The target is HrpD from the Pseudomonas syringae group, possibly a single domain of it: MELIAEDHWVQWWCNPWQFAHPDWQSRFALNCGLTLSDCDGLIASRHSVFLQSVGIEPDQPPMPAEPVLRWLALTPLQREQALDLARRICFCRNESDGADGQWCWALTKALRPGVWLELANEDPRLLLGAWLGPEYWSRLRLAWAPDELPDTPCEAPENKLQTMWQAILWRVTAV

The starting design is a 72-residue minibinder: MKSKIKLDVDPDDDSILKFSLFEALKYIKAGLAKFTLEDIKKKILKSDYPDETKELQIKYLERWAEKLEKEQ

Predicted complex (target, then binder):
């Protein structure tokens, strides 16, 4: 594993404040009666305080999970593209719109998500959480605004999710 | 809080691992912790983590401690 990827893993695990959606930061500041500037100073020396405020018990970093590292290495644009592909594969309404549409439809036919996927909410972020599991989801969900996503991931067949997400990640990182 | 706050955690207490790695290292460097880098390593080794995970946790701890020393 490259040294840079390990540094990002440790920072992501131990200091999610740095990567959290601004509304998490604003909610924390409001609850503490502080400005965001004051909170940045506090968090710079007290990372565990934010973690506890979002329901995460601070601990030591686990073994890096390769799929999580690949997700974390994506740019914001690549993450949005990956989520859009997952949405089109699993919840597609128009399978043939462009090269991505044809590619997604091929995966829809191969994976048959209509057979195994039981989601009331057609949100691909729930599929990301289902793939990566509850341990990583507790931190991953912080990338989006509070109250948009559940604390626990949904359930879906691990082998189907792995096939889908590995294909998506390969596609969004290809030249 | 207007004064420096010390991390009043017993070196033998399991809660020593319930702090962010970065937070613990900063308090040790500032002389505000009752525990040392070696105390954290001892607790990692006695923990329930798998042996391979413990090796990486100690590696992360040592590498970031070295980085903090170089930021003078």
């Amino acid at each position: 594993m490259e040294l840079i990827a390990e540094d990002h893993w440790v920072q992501w695990w131990c200091n999610p404040w740095q990567f959290a959606h601004p509304d998490w930061q604003s909610r924390f500041a409001l609850n503490c009666g502080l400005t965001l500037s004051d909170c940045d100073g506090l968090i710079a020396s007290r990372h565990s305080v934010f973690l506890q405020s979002v329901g995460i018990e601070p601990d030591q970093p686990p073994m890096p999970a390769e799929p999580v590292l690949r997700w974390l290495a994506l740019t914001p644009l690549q993450r949005e593209q990956a989520l859009d592909l997952a949405r089109r594969i699993c919840f597609c309404r128009n399978e043939s719109d462009g090269a991505d549409g044809q590619w997604c439809w091929a995966l829809t036919k191969a994976l048959r998500p209509g057979v195994w996927l039981e989601l009331a909410n057609e949100d691909p972020r729930l599929l990301l959480g289902a793939w990566l599991g509850p341990e990583y989801w507790s931190r991953l969900r912080l990338a989006w605004a509070p109250d948009e996503l559940p604390d626990t991931p949904c359930e879906a067949p691990e082998n189907k999710l792995q096939t889908m997400w590995q294909a998506i990640l390969w596609r969004v990182t290809a030249v | 809080m207007k004064s420096k706050i010390k991390l009043d955690v017993d070196p033998d207490d399991d809660s020593i691992l319930k702090f962010s790695l970065f937070e613990a290292l900063k308090y040790i460097k500032a002389g505000l912790a009752k525990f040392t880098l070696e105390d954290i390593k001892k607790k990692i080794l006695k923990s329930d983590y798998p042996d391979e995970t413990k090796e990486l946790q100690i590696k992360y701890l040592e590498r970031w401690a070295e980085k903090l020393e170089k930021e003078q």

All structures and binding changes here are computed predictions, not measurements.

## Round 1: Glu23

The binder's Glu23 forms a salt bridge with target Arg46 and hydrogen bonds with Ser48. Suppose we mutate Glu23 to Gln: what happens to binding?

It probably weakens sharply, so the starting design remains the running best. The variant cannot be placed reliably on HrpD. Glutamine is similar in size but neutral, suggesting that the charge matters.

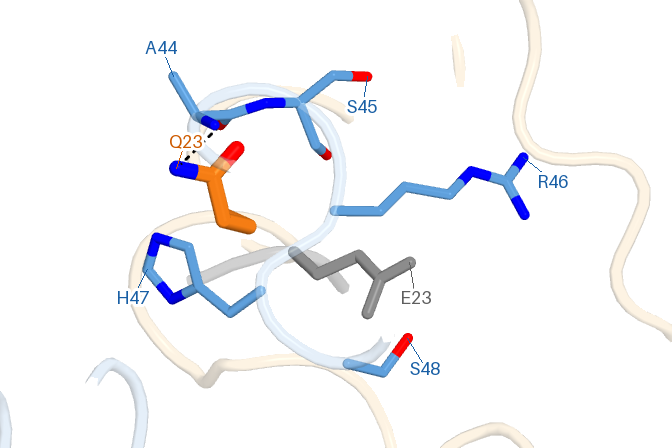
Glu23 to Gln, with the old side chain gray, the new one orange, and target residues Ala44 through Ser48 blue. In every panel, a dashed line is a polar contact in that particular model; some don't hold up in repeat predictions, and the text doesn't count them.

## Round 2: Lys26

The binder's Lys26 hydrogen bonds to the backbone of target Ala44. What does Lys26 to Asp do to binding?

It enhances predicted binding and joins the running best. Asp26 only grazes target Ala44 and Ser45, and binder Trp64 leaves target Asp7. A negative charge plausibly suits the neighborhood of target Arg46 better than a positive one.

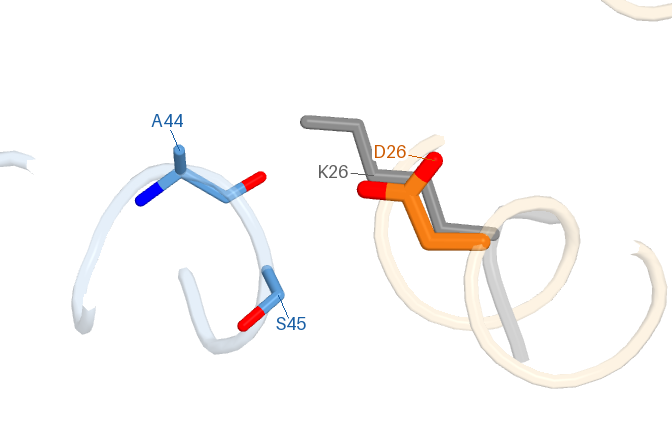
Lys26 to Asp, with target Ala44 and Ser45.

## Round 3: Gln57

The binder's Gln57 lies against target Gln60 and Pro61, hydrogen bonding to the proline's backbone. Is the Gln57 to Thr variant predicted to be the better binder?

No, it is predicted to be far worse and is dropped. No trustworthy pose emerges, but threonine is probably too short to reach that backbone.

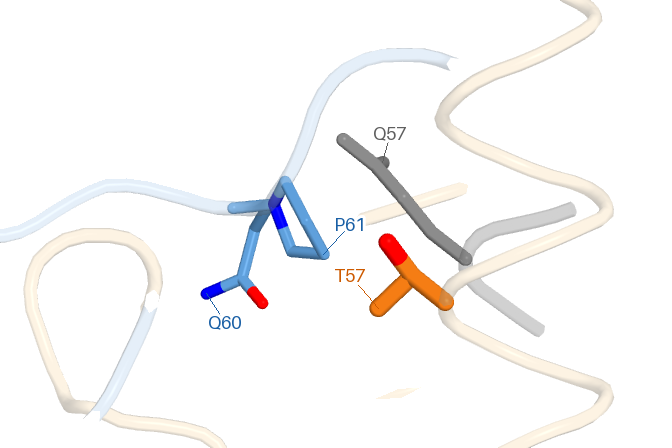
Gln57 to Thr, with target Gln60 and Pro61.

## Round 4: Thr53

The binder's Thr53 rests on target Pro62. Would Thr53 to Leu make the binder better?

Probably not; it looks far worse in the prediction, so threonine stays. Leucine touches target Pro62 and Met63, but among other shifts, binder Tyr49 loses its hold on target Gln60. The extra bulk may disturb that neighboring interaction.

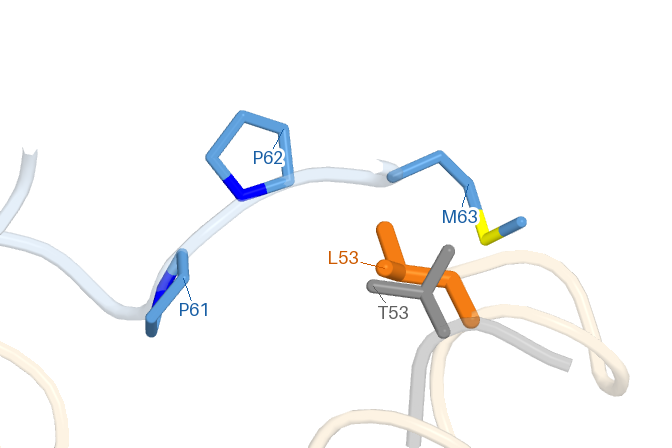
Thr53 to Leu, with target Pro61, Pro62 and Met63.

## Round 5: Lys59

The binder's Lys59 makes a salt bridge with target Glu6. Would ordering Lys59 to Ile give you a better binder than you have now?

No, expect a much worse one, and keep lysine. Isoleucine finds no lasting contact with the target, and the missing charge pair is the likely cost.

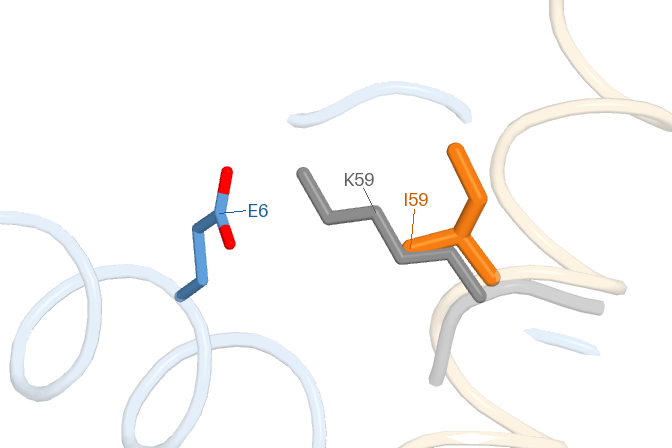
Lys59 to Ile, with target Glu6.

## Round 6: Leu56

The binder's Leu56 leans on target Met63. For Leu56 to Val, which way does binding move, if at all?

Downward: predicted binding deteriorates, and leucine stays. Valine still meets Met63, while contacts elsewhere rearrange. Its shorter side chain, branched near the backbone, may fit this helical position less well.

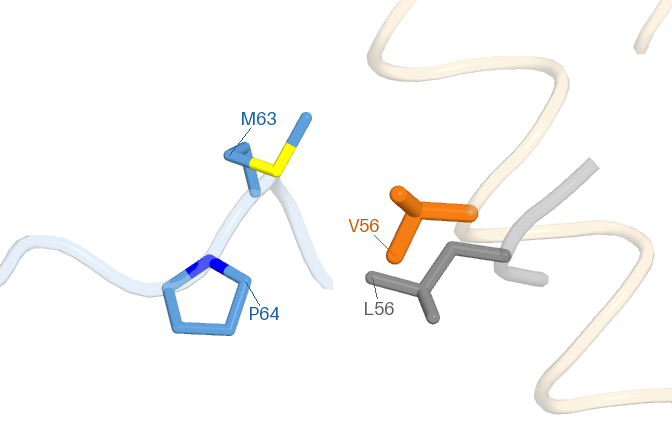
Leu56 to Val, with target Met63 and Pro64.

## Round 7: Ala30

The binder's Ala30 makes no consistent contact with HrpD. Suppose we introduce Ala30 to Gln: what happens to binding?

It is predicted to improve, and Gln30 enters the running best. Glutamine just brushes target Arg46. A longer polar side chain may offer the arginine a partner, though so light a touch is thin evidence.

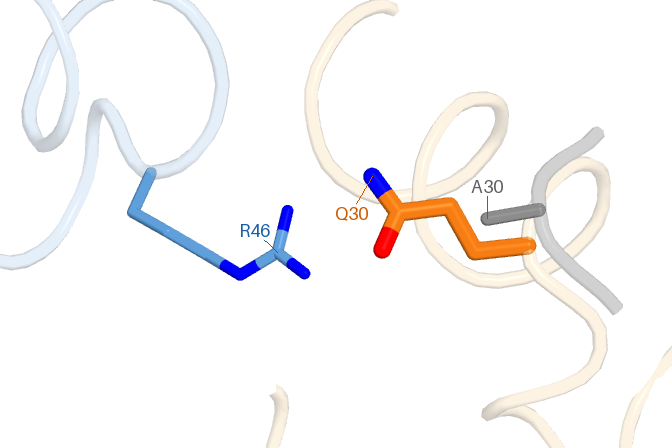
Ala30 to Gln, with target Arg46.

## Round 8: Gln57

The binder's Gln57 still contacts target Gln60 and hydrogen bonds to the Pro61 backbone. What does Gln57 to Trp do to binding?

It severely impairs predicted binding and is discarded, with no dependable pose to inspect. Since both smaller and larger replacements fare badly, the site seems to need glutamine's particular reach and amide group.

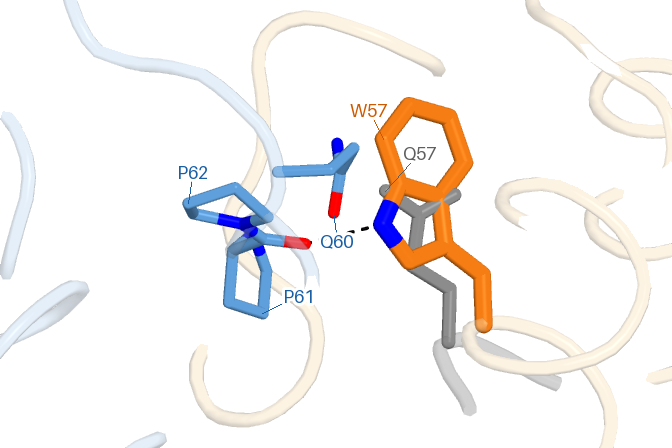
Gln57 to Trp, with target Gln60, Pro61 and Pro62.

## Round 9: Tyr60

The binder's Tyr60 lies against target Glu6, Asp7 and Val10, hydrogen bonding to Glu6 and the backbones of Leu3 and Asp7. Is Tyr60 to Leu predicted to bind better?

No, it is predicted worse, so tyrosine stays. Leucine keeps only the Val10 contact, presumably because it lacks the broad ring and hydroxyl.

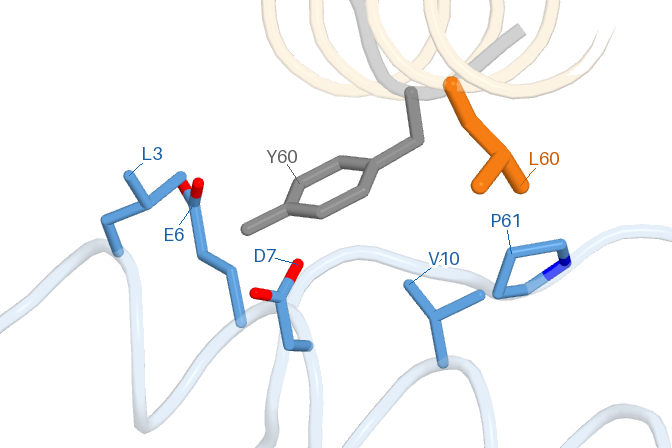
Tyr60 to Leu, with target Leu3, Glu6, Asp7 and Val10.

## Round 10: Val9

Val9 sits in a binder loop, without persistent target contact. Would Val9 to Ser make the binder better?

Probably not; the prediction is far worse, and valine is kept. Serine does not engage HrpD either, yet distant contacts change, including loss of the salt bridge from binder Lys18 to target Glu57. Direct contacts cannot explain this; perhaps valine supports the binder's own fold.

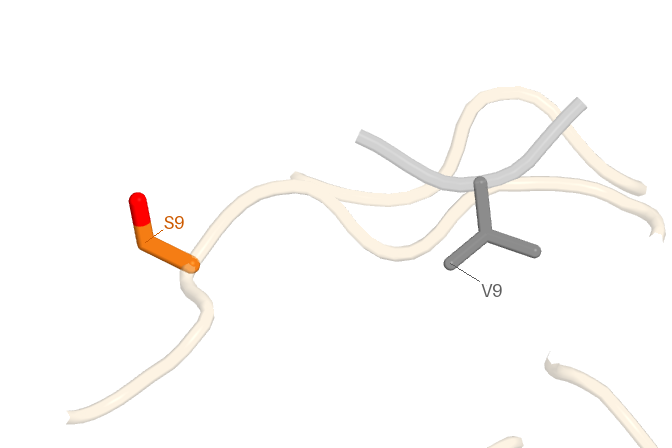
Val9 to Ser, with the old binder laid onto the new pose and no target residue near enough to draw.

## Round 11: Tyr27

The binder's Tyr27 rests against target Arg46 and hydrogen bonds to it. Would ordering Tyr27 to Trp get you a better binder?

No, a far worse one is expected, so the running best stands. Tryptophan touches target Ser45 and Arg46, but hydrogen bonds to the Ser45 backbone instead. Giving up the bond to arginine may be a poor trade.

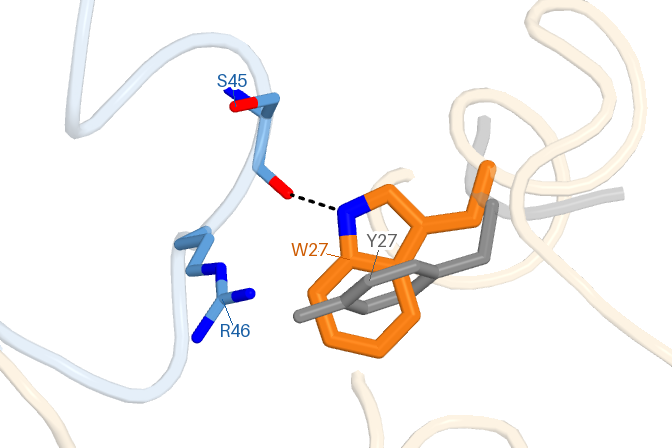
Tyr27 to Trp, with target Ser45 and Arg46.

## Round 12: Arg63

The binder's Arg63 sits against target Leu3. In which direction, if any, does Arg63 to His shift binding?

Predicted binding goes down, and arginine stays. Histidine still touches Leu3, but binder Tyr60 loses target Asp7. A long, positive side chain may better suit this acidic stretch of HrpD.

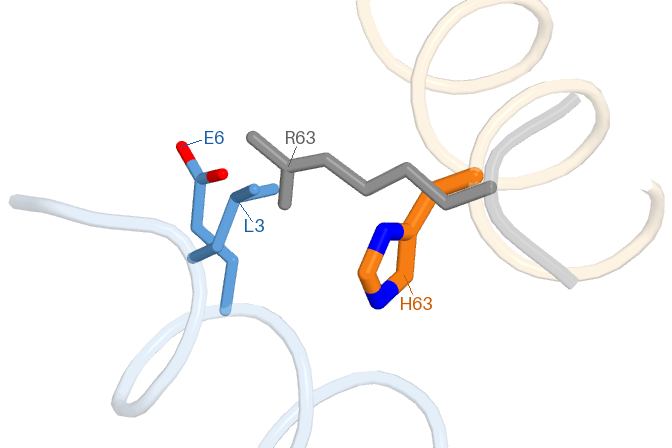
Arg63 to His, with target Leu3 and Glu6.

## Round 13: Glu23

In the running best, Glu23 lies against target Arg46 and hydrogen bonds to the side chain and backbone of Ser48. Suppose we try Glu23 to Leu: how does binding respond?

It is predicted to weaken greatly, so glutamate stays. The pose is too uncertain to read. Leucine, like glutamine earlier, lacks the carboxylate that this polar patch appears to favor.

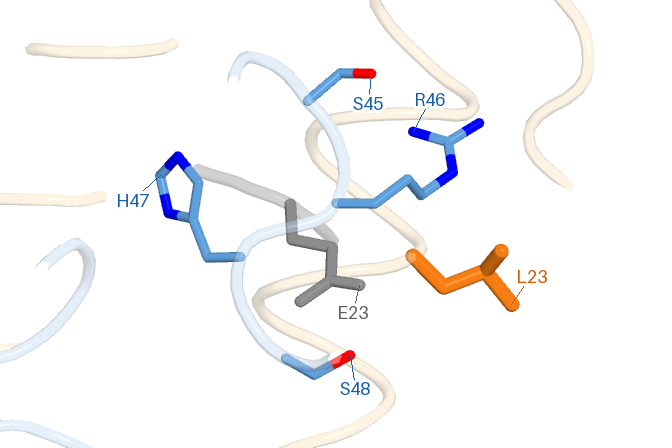
Glu23 to Leu, laid onto the earlier design's pose, with target Ser45 through Ser48.

## Round 14: Tyr27

The binder's Tyr27 offers target Arg46 both packing and hydrogen bonding. What does Tyr27 to Phe do to binding?

It impairs modelled binding and is set aside. The ring still meets Arg46, but the hydrogen bond disappears, and the arginine's salt bridge switches from binder Asp26 to Glu23. Together with the tryptophan result, this suggests that tyrosine's hydroxyl helps position Arg46.

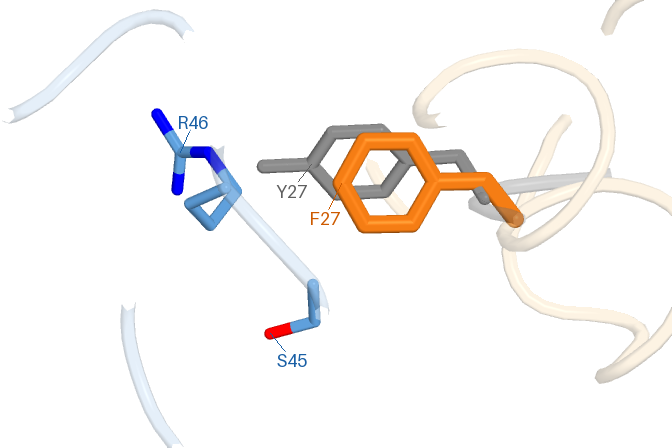
Tyr27 to Phe, with target Ser45 and Arg46.

## Round 15: Ser20

Ser20, in a binder loop, touches target Cys14 and hydrogen bonds to His47. Is Ser20 to Leu predicted to be the better binder?

No, it is predicted far worse and is not kept. No reliable complex emerges. Leucine may be too bulky for this spot just before the binder's second helix.

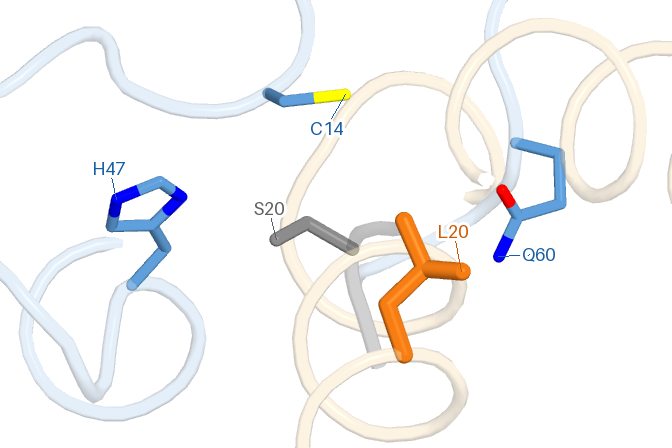
Ser20 to Leu, laid onto the earlier design's pose, with target Cys14, His47 and Gln60.

## Round 16: Tyr27, Glu52 and Thr53

The binder's Tyr27, Glu52 and Thr53 contact target Arg46, Met63 and Pro62, respectively. Would combining Tyr27 to Trp, Glu52 to Asp and Thr53 to Gln make the binder better?

Probably not; predicted binding is far worse, and the combination is dropped. Its placement on HrpD is unresolved. Trp27 is already damaging alone and could account for the decline, but the other mutations' effects cannot be separated.

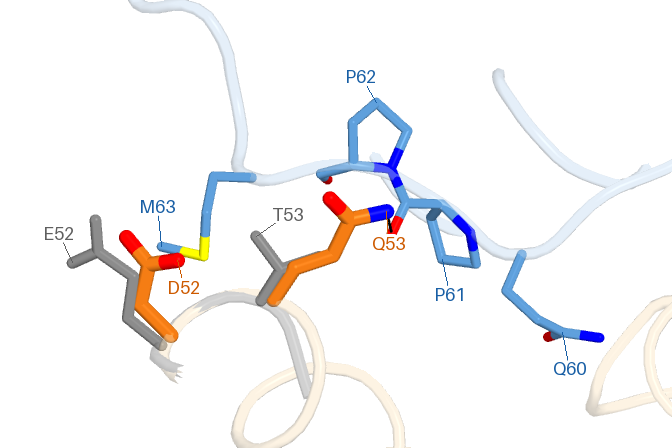
Thr53 to Gln and Glu52 to Asp, with target Gln60 through Met63.

## Round 17: Ser20, Phe22 and Glu52

The binder's Ser20 contacts target Cys14 and His47, its Phe22 covers those plus target Val10 and Gln11, and its Glu52 touches target Met63. Would ordering Ser20 to Pro, Phe22 to Thr and Glu52 to Asp together give you a better binder?

Yes, a better one is predicted, and it becomes the running best. Pro20 nestles against target Cys14, Ser48 and Pro58. Thr22 touches Cys14 and takes over hydrogen bonding to His47, while Asp52 keeps the Met63 contact. Binder Leu21 also gains packing against target Pro61 and a backbone hydrogen bond to Gln60. Compact, rigid proline may shape the loop where leucine could not, but no single mutation can take the credit.

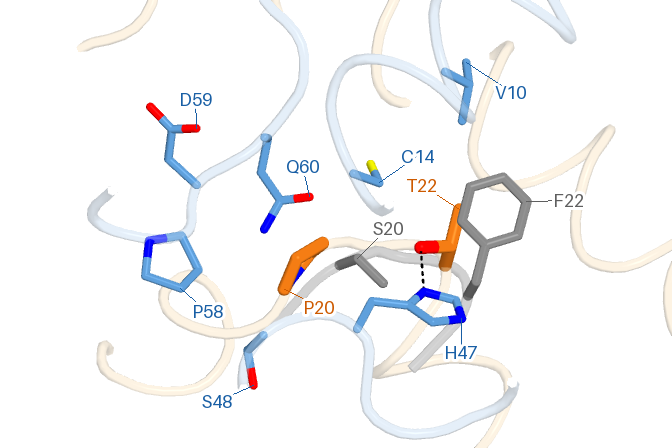
Ser20 to Pro and Phe22 to Thr, with target Cys14, His47, Ser48, Pro58 and Gln60.

## Round 18: Leu56

The binder's Leu56 now rests on target Met63 and Pro64. For Leu56 to His, which way does binding go, if it changes?

Downward in the prediction, so leucine stays. Histidine touches the same residues, but the binder shifts, and its Met1 and Ser3 lose target Leu42 and Arg46, respectively. Taken with valine, this suggests a preference for leucine's size and nonpolar shape.

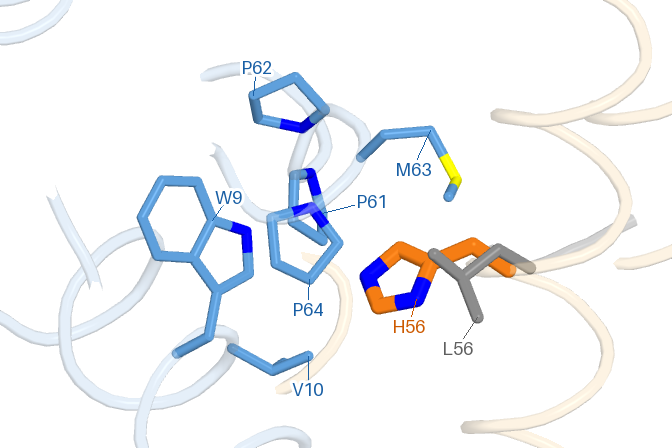
Leu56 to His, with target Trp9, Val10 and Pro61 through Pro64.

## What HrpD asks of a binder

The best design overall is: MKSKIKLDVDPDDDSILKFPLTEALDYIKQGLAKFTLEDIKKKILKSDYPDDTKELQIKYLERWAEKLEKEQ

It carries Ser20 to Pro, Phe22 to Thr, Lys26 to Asp, Ala30 to Gln and Glu52 to Asp. It is predicted to bind far better than the start, through a confidently modelled interface.

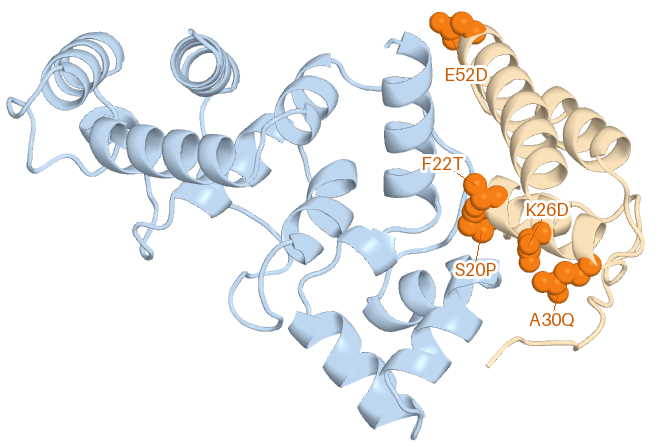
The final complex, with the target pale blue, the binder pale orange, and side chains that differ from the start as orange spheres.

Around target Arg46, His47 and Ser48, the predictions favor acidic and hydrogen-bonding side chains on the binder's second helix. Glu23 bonds to Ser48 and Thr22 to His47, while Arg46 receives a salt bridge from Asp26 and hydrogen bonds from Tyr27 and Gln30. Just before this helix, they favor a compact residue, with Pro20 tested only alongside Thr22 and Asp52.

Along the target loop from Gln60 to Pro64, they favor a close fit. The binder's backbone and Tyr49 hold Gln60, its Gln57 reaches the Pro61 backbone, its small Thr53 meets Pro62, and its Leu56 covers Met63 and Pro64. Against the target helix bearing Glu6, Asp7 and Val10, they favor the binder's positive Lys59 and Arg63 beside aromatic Tyr60.

The predictions argue against removing the charge at binder positions 23 or 59, replacing the tyrosines at 27 or 60, resizing 56 or 57, or putting bulky side chains at 20 or 53. They also favor keeping hydrophobic Val9, a reminder that a residue away from the interface is not necessarily free to change.